A valine on a surface loop, flanked by an arginine and a methionine, marks this site on the class A beta-lactamase from Sulfobacillus. The site is mostly loops, with a helix contributing several polar side chains.

Target sequence: MIKAEAEKRIEDIVHAFSGHISFYAEHMQTHETLTREPDRVMETASVIKLPIMAATFQYLADEHKILSEPLTLQVEDMVDGSGILQHLSPGLSLSIKDVMTLMIIVSDNTATNMILRQVGIPRVNRFIQSLGLSQTRLLKRIDFTIPGPIGLATSRELGMILTQLYHRTLVNKDASDIMWDILCRQQYNTIMTRHLPYEWITEEDNNPPKVQIGSKSGSLEGIRNDVGIITTPWGDYVLAILSEHSRDLRFHIDNEALVILPQLSRIIFDYFSPEQPS

Starting minibinder, 92 residues: MTKVDRLKEWMKYASAGFKSQEGKKLELEVFEIIDEAEELKNKNGGKLTKKQIDEALNKVLAKFEKYAKKYGGSFEEALKEYKEFVKELKKL

Modelled complex:
């Protein structure tokens, strides 16, 4: 499939969507890009948790702390929405690695507030700025009583974070390896992975999947985001998908973004992967 | 609570009205100025001089003025609200 054909198929899908779609895709070996409005500033929803995790690794390095550093669940951390910790007892002690794991794999909002209480919003934003990102910013802790976005980003800048992770230069190699492992254990597979070939994304008889995806999703009213790294035997790429202003405000499996955005992800997979993926 | 802390808090609530691309870009530019002021405060033992505070407030004013002049509408109202905020802040 040539680039013009991929772009035409993408345009047809985008026109079916009631809101705005922004994406950035880059092939890691050829550096070829496929994009749509990659510099549009958009609300991150929970995809901001990706740079929060990276900033947490930088915090641990700077403070000479280790992944077993304990965090205690406090009532002040608890917030509605995604995750499990809001349903558990205050006083529960977890390692910072386990809290980060929950923040990423089940998008735990309470885990996120535990991290932010320890690390602090200014430190997260200094880290983001140190990556050269001027349009990505964490604005507040997760608190639905305060209006406005939790974070802003562009699909290009999220792609730049993912590229550094792919090359193992995000924070350092050891941190990048752990962050990749955490992202690969993602439990929300409704966008990036949903339409990828099932036989390639699943384990088979002690063998890792031929196609590995490490991702972070985000959801709010009218917003559906997913960002990740996709590795295949045929080539590796990063993909950041942001969407906003959908007229479908439901948190429901039939939300139009959950129908349309997986198709976008599949077109990009087919374009960047050799056609002999059977 | 320092004047930089009060500016930061004010901006959190003001940003709730910045839904357009231009509004989001203004927000990012203003928070960059706030970050610079906060970093300078931390290097100075938690305080800024009146001159340093005024410089930060004037940089933010210039951003609101630029967007109000270029885009009008809600940015003119935001500029007015910022000027009122600064007026009240300087009474402290």
């Amino acid at each position: 499939m040539i680039k013009a054909e991929a772009e035409k198929r993408i345009e047809d899908i985008v026109h079916a969507f009631s809101g705005h779609i922004s994406f950035y895709a880059e092939h890691m070996q050829t550096h070829e890009t496929l994009t749509r409005e990659p510099d549009r500033v958009m609300e991150t929803a929970s995809v901001i948790k990706l740079p929060i995790m990276a900033a947490t690794f930088q915090y641990l390095a700077d403070e000479h702390k280790i992944l077993s550093e304990p965090l205690t669940l406090q009532v002040e951390d608890m917030v509605d929405g995604s995750g499990i910790l809001q349903h558990l007892s205050p006083g529960l002690s977890l390692s910072i690695k386990d809290v980060m794991t929950l923040m990423i794999i089940v998008s735990d909002n309470t885990a996120t507030n535990m991290i932010l209480r320890q690390v602090g919003i200014p430190r997260v934003n200094r880290f983001i700025q140190s990556l050269g990102l001027s349009q990505t910013r964490l604005l507040k802790r997760i608190d639905f009583t305060i209006p406005g976005p939790i974070g802003l980003a562009t699909s290009r800048e999220l792609g730049m974070i993912l590229t550094q992770l792919y090359h193992r230069t995000l924070v350092n190699k050891d941190a990048s390896d752990i962050m990749w492992d955490i992202l690969c254990r993602q439990q929300y597979n409704t966008i990036m992975t949903r339409h990828l070939p099932y036989e390639w994304i699943t384990e088979e008889d002690n063998n890792p999947p031929k196609v590995q995806i490490g991702s972070k999703s985000g959801s709010l009213e009218g917003i559906r985001n997913d960002v990740g790294i996709i590795t295949t035997p045929w080539g590796d790429y990063v993909l950041a998908i942001l969407s906003e202003h959908s007229r479908d405000l439901r948190f429901h499996i039939d939300n139009e973004a959950l129908v349309i955005l997986p198709q976008l992800s599949r077109i990009i997979f087919d374009y960047f992967s050799p056609e002999q993926p059977s | 609570m320092t004047k930089v802390d009060r500016l930061k808090e004010w901006m959190k609530y003001a940003s709730a009205g910045f839904k357009s691309q231009e509004g989001k870009k203004l927000e990012l530019e203003v928070f960059e100025i706030i970050d610079e002021a906060e970093e300078l405060k931390n290097k100075n033992g938690g305080k800024l001089t009146k001159k340093q505070i005024d410089e930060a407030l004037n940089k933010v004013l210039a951003k609101f003025e630029k967007y109000a002049k270029k885009y009008g509408g809600s940015f003119e109202e935001a500029l007015k609200e910022y000027k009122e905020f600064v007026k009240e802040l300087k009474k402290l």

All structures and binding outcomes here are computed, and none has been tested experimentally.

The binder makes most of its contacts through helix 2. Its Q21, K24, K25 and L28 gather around that valine, target V41, while its F31 and D35 meet target R137. Helix 1 rests against target I146 and P147. Each candidate is made from the running best, initially this design, and compared with it.

The first candidate models E27D/L28R, and it appears to impair predicted binding severely. No reliable pose emerges. In helix 2, binder E27 only grazes target L139 and L152, but L28 nestles among target V41, Q135, R137 and L152. An arginine there plausibly spoils the nonpolar fit and repels R137, although the two replacements are not tested separately.

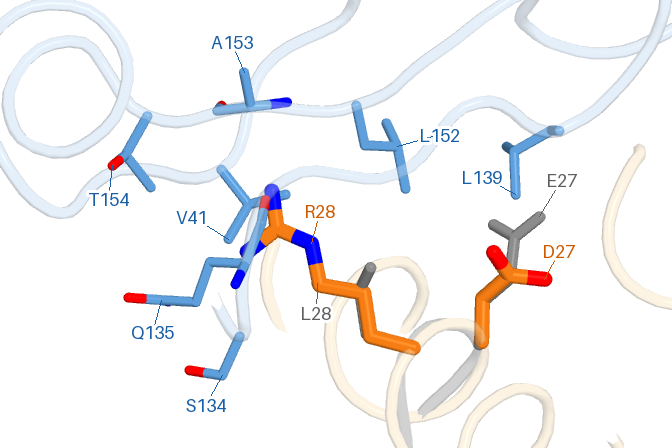
Binder L28R and E27D are overlaid on the starting pose near target V41, Q135 and L152, with old side chains gray, new ones orange and target residues blue. The close-ups each come from a single predicted structure, whose polar contacts are dashed; the description keeps to bonds found in a majority of the models.

Once Y13R/E27A is introduced, the predicted interaction strengthens. Binder Y13, in helix 1, lies against target I146 and P147, yet neither R13 nor A27 holds a lasting contact, so the contacts do not explain the gain. This candidate becomes the running best.

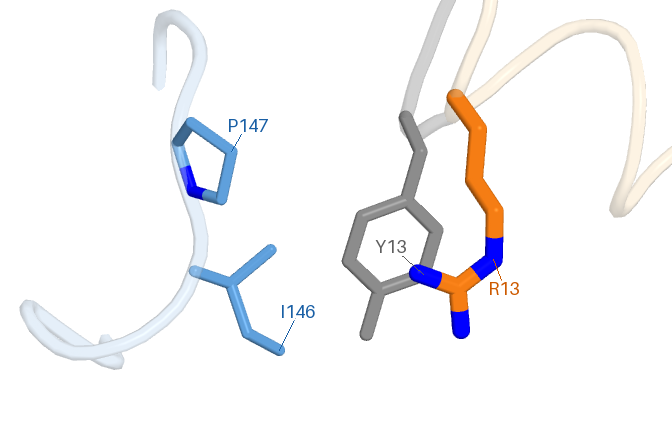
Binder Y13R is shown beside target I146 and P147.

When it comes to L28N/D35Q, modeled binding gets much worse. The binder can no longer be placed with confidence. Asparagine puts a polar amide where leucine meets target V41 and L152, and glutamine removes the charge that pairs with target R137. Either loss could be responsible.

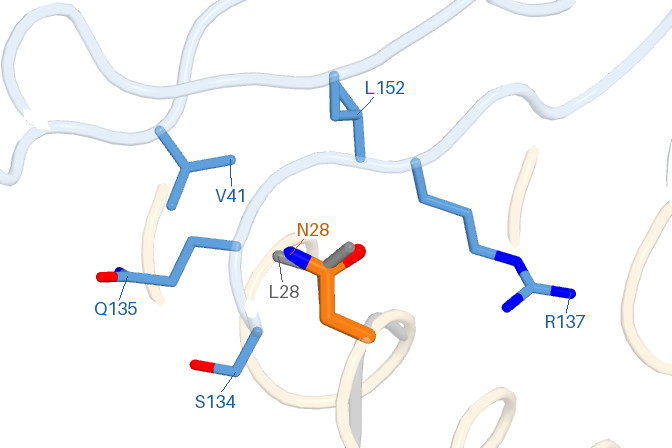
Binder L28N is overlaid on the earlier pose among target V41, Q135, R137 and L152.

The next candidate carries A16H/Q21W, which is predicted to impair binding greatly. Its pose is uncertain. Binder A16 only brushes target P147 and G148, whereas Q21 lies along target R40 and V41 and hydrogen-bonds to the V41 backbone. A bulky tryptophan probably cannot reproduce that geometry.

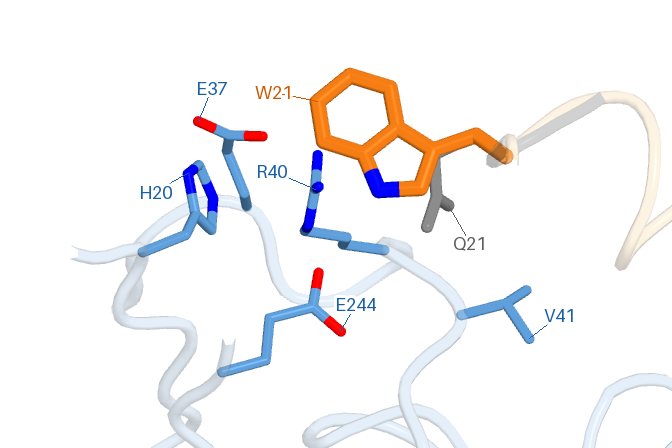
Binder Q21W is overlaid on the earlier pose near target R40 and V41.

With Q21Y/L28S in place, the computed interaction weakens sharply, leaving no dependable pose. Both replacements border target V41. Tyrosine removes the amide at its backbone, and serine is likely too small and polar to cover the surface that leucine does.

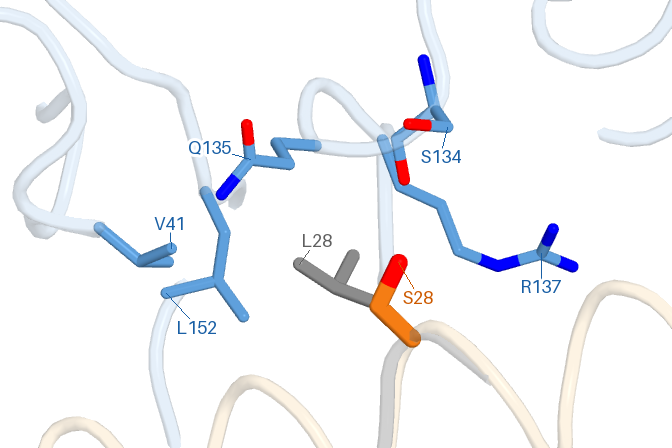
Binder L28S is overlaid on the earlier pose facing target V41, Q135, R137 and L152.

For A16R/F31Y, predicted binding gets worse. Binder R16 leans on target P147, and Y31 keeps the phenylalanine's contacts with target R137 and L139. Nothing obvious is lost, so the cost may lie in fitting a long charged chain or an extra hydroxyl against nonpolar surface.

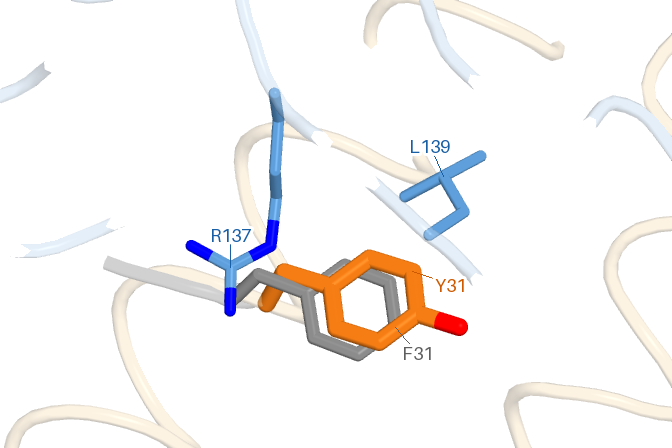
Binder F31Y is shown with target R137 and L139.

Modeling A16Y/F31R suggests that it impairs binding heavily. Binder Y16 rests on target P147, while R31 touches target L139 and hydrogen-bonds to its backbone. However, the pose shifts and binder D35 loses its salt bridge to target R137, perhaps because a second positive charge now sits nearby. A new hydrogen bond need not mean a better interface.

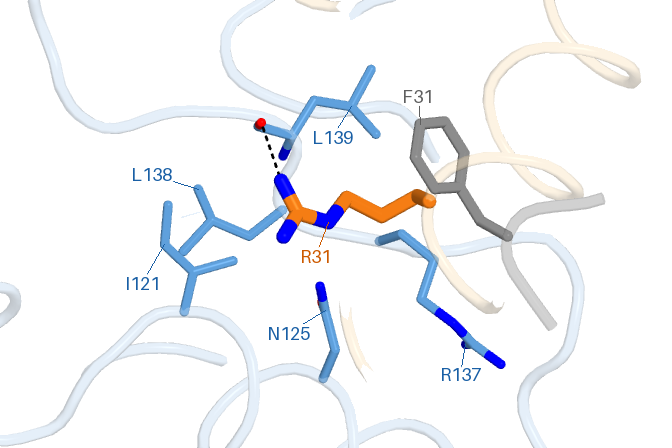
Binder F31R is shown near target R137, L138 and L139.

Once Q21Y/K24M/E39Y is introduced, the predicted interaction weakens drastically, and no convincing pose remains. Besides changing the glutamine at target V41, this candidate removes the salt bridge from binder K24 to target E244 and the acidic side chain beside target R126. Lost polar pairing is a likely cause, but no replacement can be singled out.

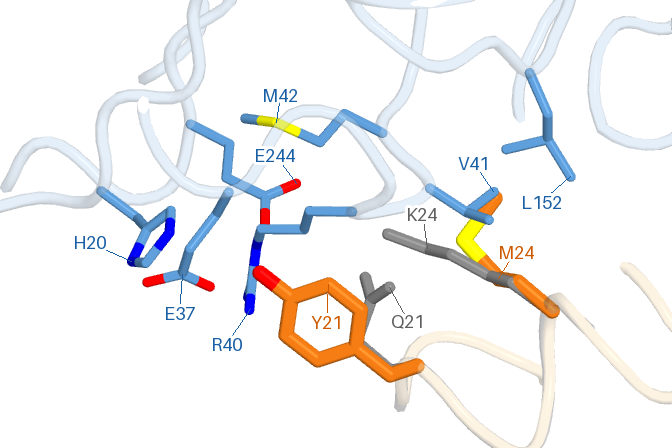
Binder K24M and Q21Y are overlaid on the earlier pose near target R40, V41 and E244.

As for A16L/K25Y, computed binding gets worse. Binder L16 meets target P147, and Y25 lies against target V41 and Q135 while hydrogen-bonding to the backbone of target D39. Binder D35 also gains a hydrogen bond to target Q129. These added contacts leave the decline unexplained.

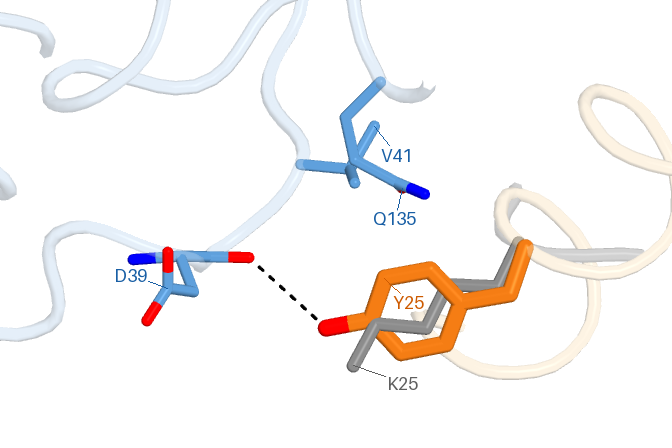
Binder K25Y is shown with target D39, V41 and Q135.

The following candidate models Q21M/F31L, and it appears to impair predicted binding severely. The binder finds no settled placement. Methionine cannot make glutamine's hydrogen bond to target V41, and leucine offers target R137 and L139 less flat surface than an aromatic ring. Both changes may contribute.

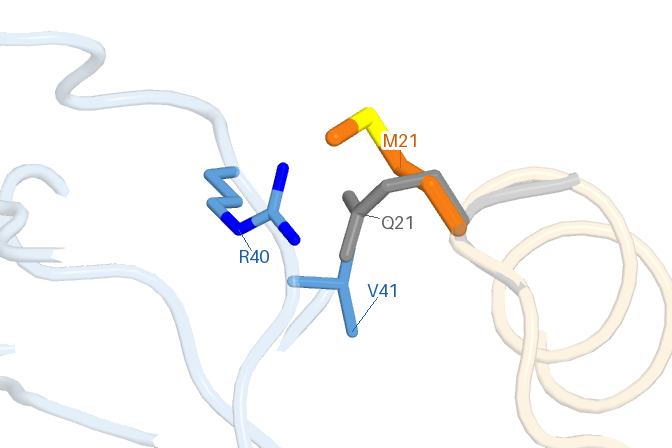
Binder Q21M is overlaid on the earlier pose beside target R40 and V41.

With K8R/K25H/E84K introduced, the modeled interaction strengthens greatly. In helix 1, R8 lightly touches target I121, P122 and L139, where lysine only brushes P122. Binder H25 sits more loosely on target V41 than K25 does, and K84, in helix 4, has no stable partner on the target. Elsewhere, binder D35 and E38 gain contact with target P122, while L28 loses its contact with target R137. Closer seating against the target helix may explain the gain. All three replacements pass into the running best.

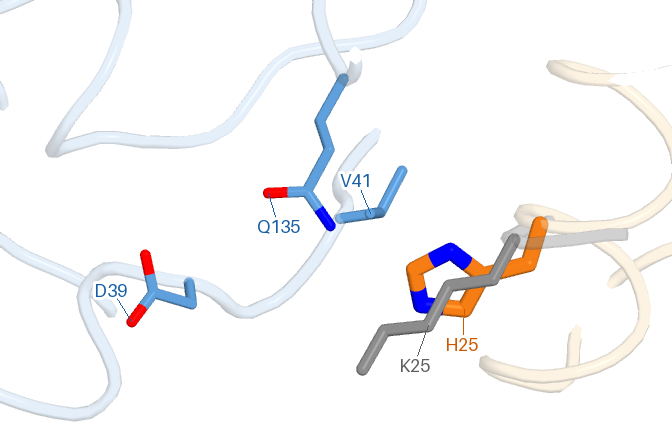
Binder K25H is shown near target D39, V41 and Q135.

When it comes to K12S/G23A, predicted binding gets better. Binder K12 presses on target K140 and I146, whereas serine only skims that loop. Binder E9 and R13 now settle on target I146, and R8 on target I121. The smaller side chain may let helix 1 approach, while A23, without any lasting target contact, may steady helix 2, since alanine favors helices more than glycine does. Both are carried forward.

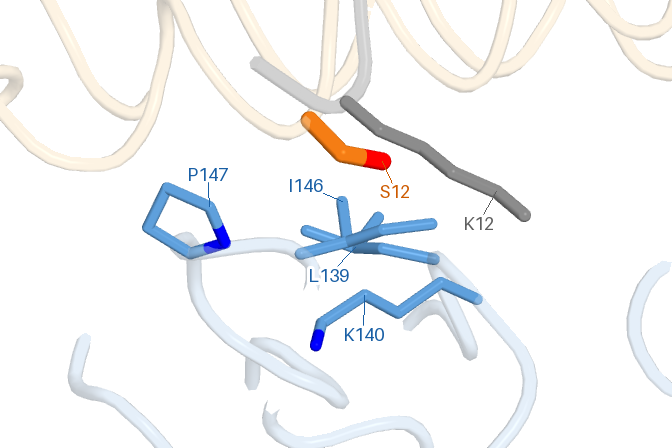
Binder K12S is shown with target L139, K140, I146 and P147.

Modeled next is R6K/K41M/N44Q, and it appears to leave binding essentially unaffected. These positions in helices 1 and 2 make no persistent target contact before or after replacement. The running best stands.

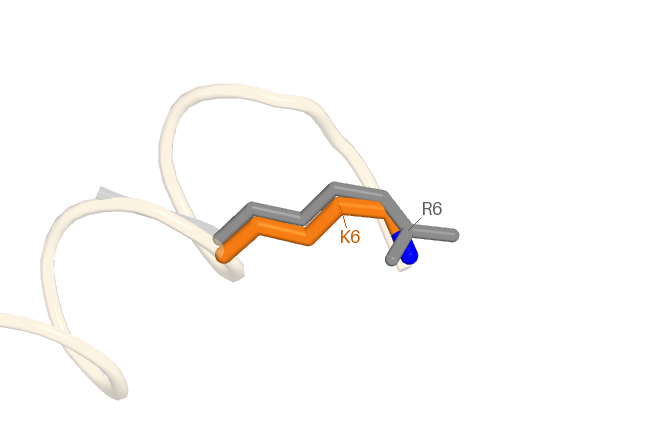
Binder R6K is shown with no target residue close enough to draw.

Once A27Q/F31Y/Q52E is introduced, the predicted interaction persists about as before. Binder Q27 rests more fully on target L152, Y31 keeps the contact with target L139, and E52, in helix 3, does not engage the target. Binder S12 gains a hydrogen bond to the target P147 backbone, and K19 reaches target H245. The extra contacts bring no clear benefit, and the candidate is not kept.

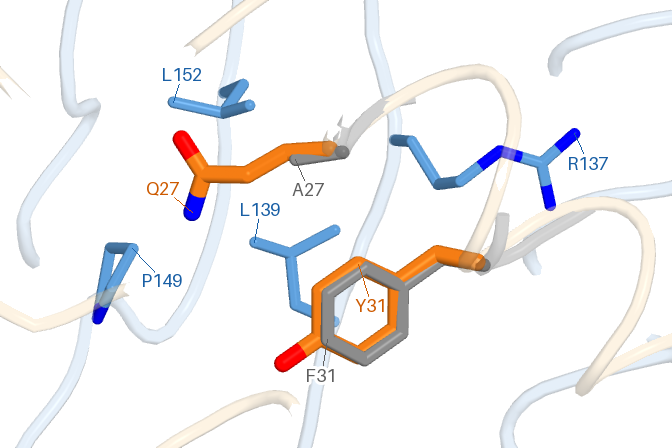
Binder F31Y and A27Q are shown near target R137, L139, P149 and L152.

For E9I/H25K/D35E, modeled binding gets worse. Binder I9 still contacts target I146, K25 grazes target Q135, and E35 preserves the bonds to target N125 and R137. The losses lie elsewhere: binder R8 leaves target I121, R13 leaves target I146, and E32 loses its hydrogen bond to target Q129. The replacements may keep their own partners while nudging their neighbors out of place.

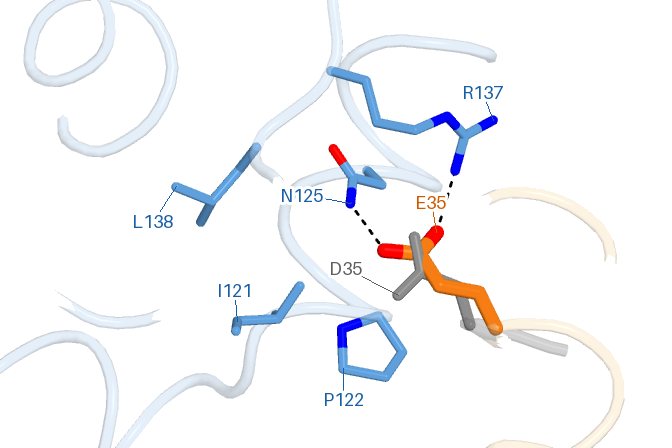
Binder D35E is shown with target P122, N125 and R137.

The best design overall is therefore the K12S/G23A candidate. It carries K8R/K12S/Y13R/G23A/K25H/E27A/E84K relative to the start and is predicted to bind far better, with a confidently modeled interface.

Final sequence: MTKVDRLREWMSRASAGFKSQEAKHLALEVFEIIDEAEELKNKNGGKLTKKQIDEALNKVLAKFEKYAKKYGGSFEEALKEYKKFVKELKKL

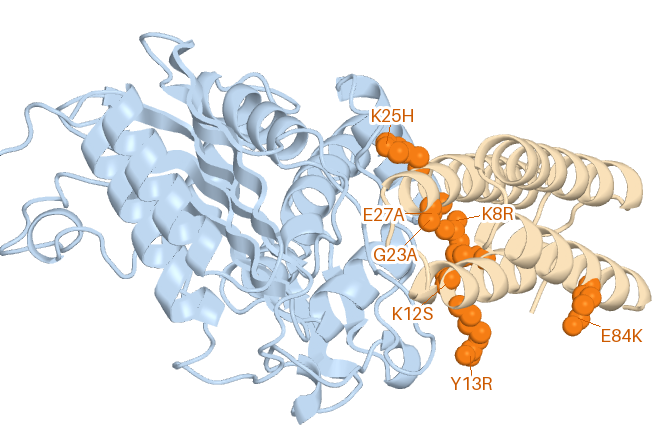
The final complex is shown with the target pale blue, the binder pale orange and side chains that differ from the start as orange spheres.

The predictions favor a binder whose helix 2 carries the interface. At one end, that means glutamine at 21 for the backbone of target V41, lysine at 24 for target E244, and leucine at 28 against target V41 and L152. An aromatic ring at 31 covers target L139, with phenylalanine retained and tyrosine tolerated in one combination. Further along, acidic residues face the target helix: binder E32 bonds to target Q129, D35 to target N125 and the nearby R137, and E39 to target R126, while E38 rests on target P122.

In helix 1, the favored arrangement places R8 against target I121 and the L139 backbone, E9 and R13 on target I146, and small side chains at 12 and 16. Because replacements come in groups, these preferences remain inferences. With that caution, the predictions argue against polar or charged residues at binder position 28, replacing Q21, enlarging A16, putting arginine at 31, or removing the charges that pair with target E244, R137 and R126.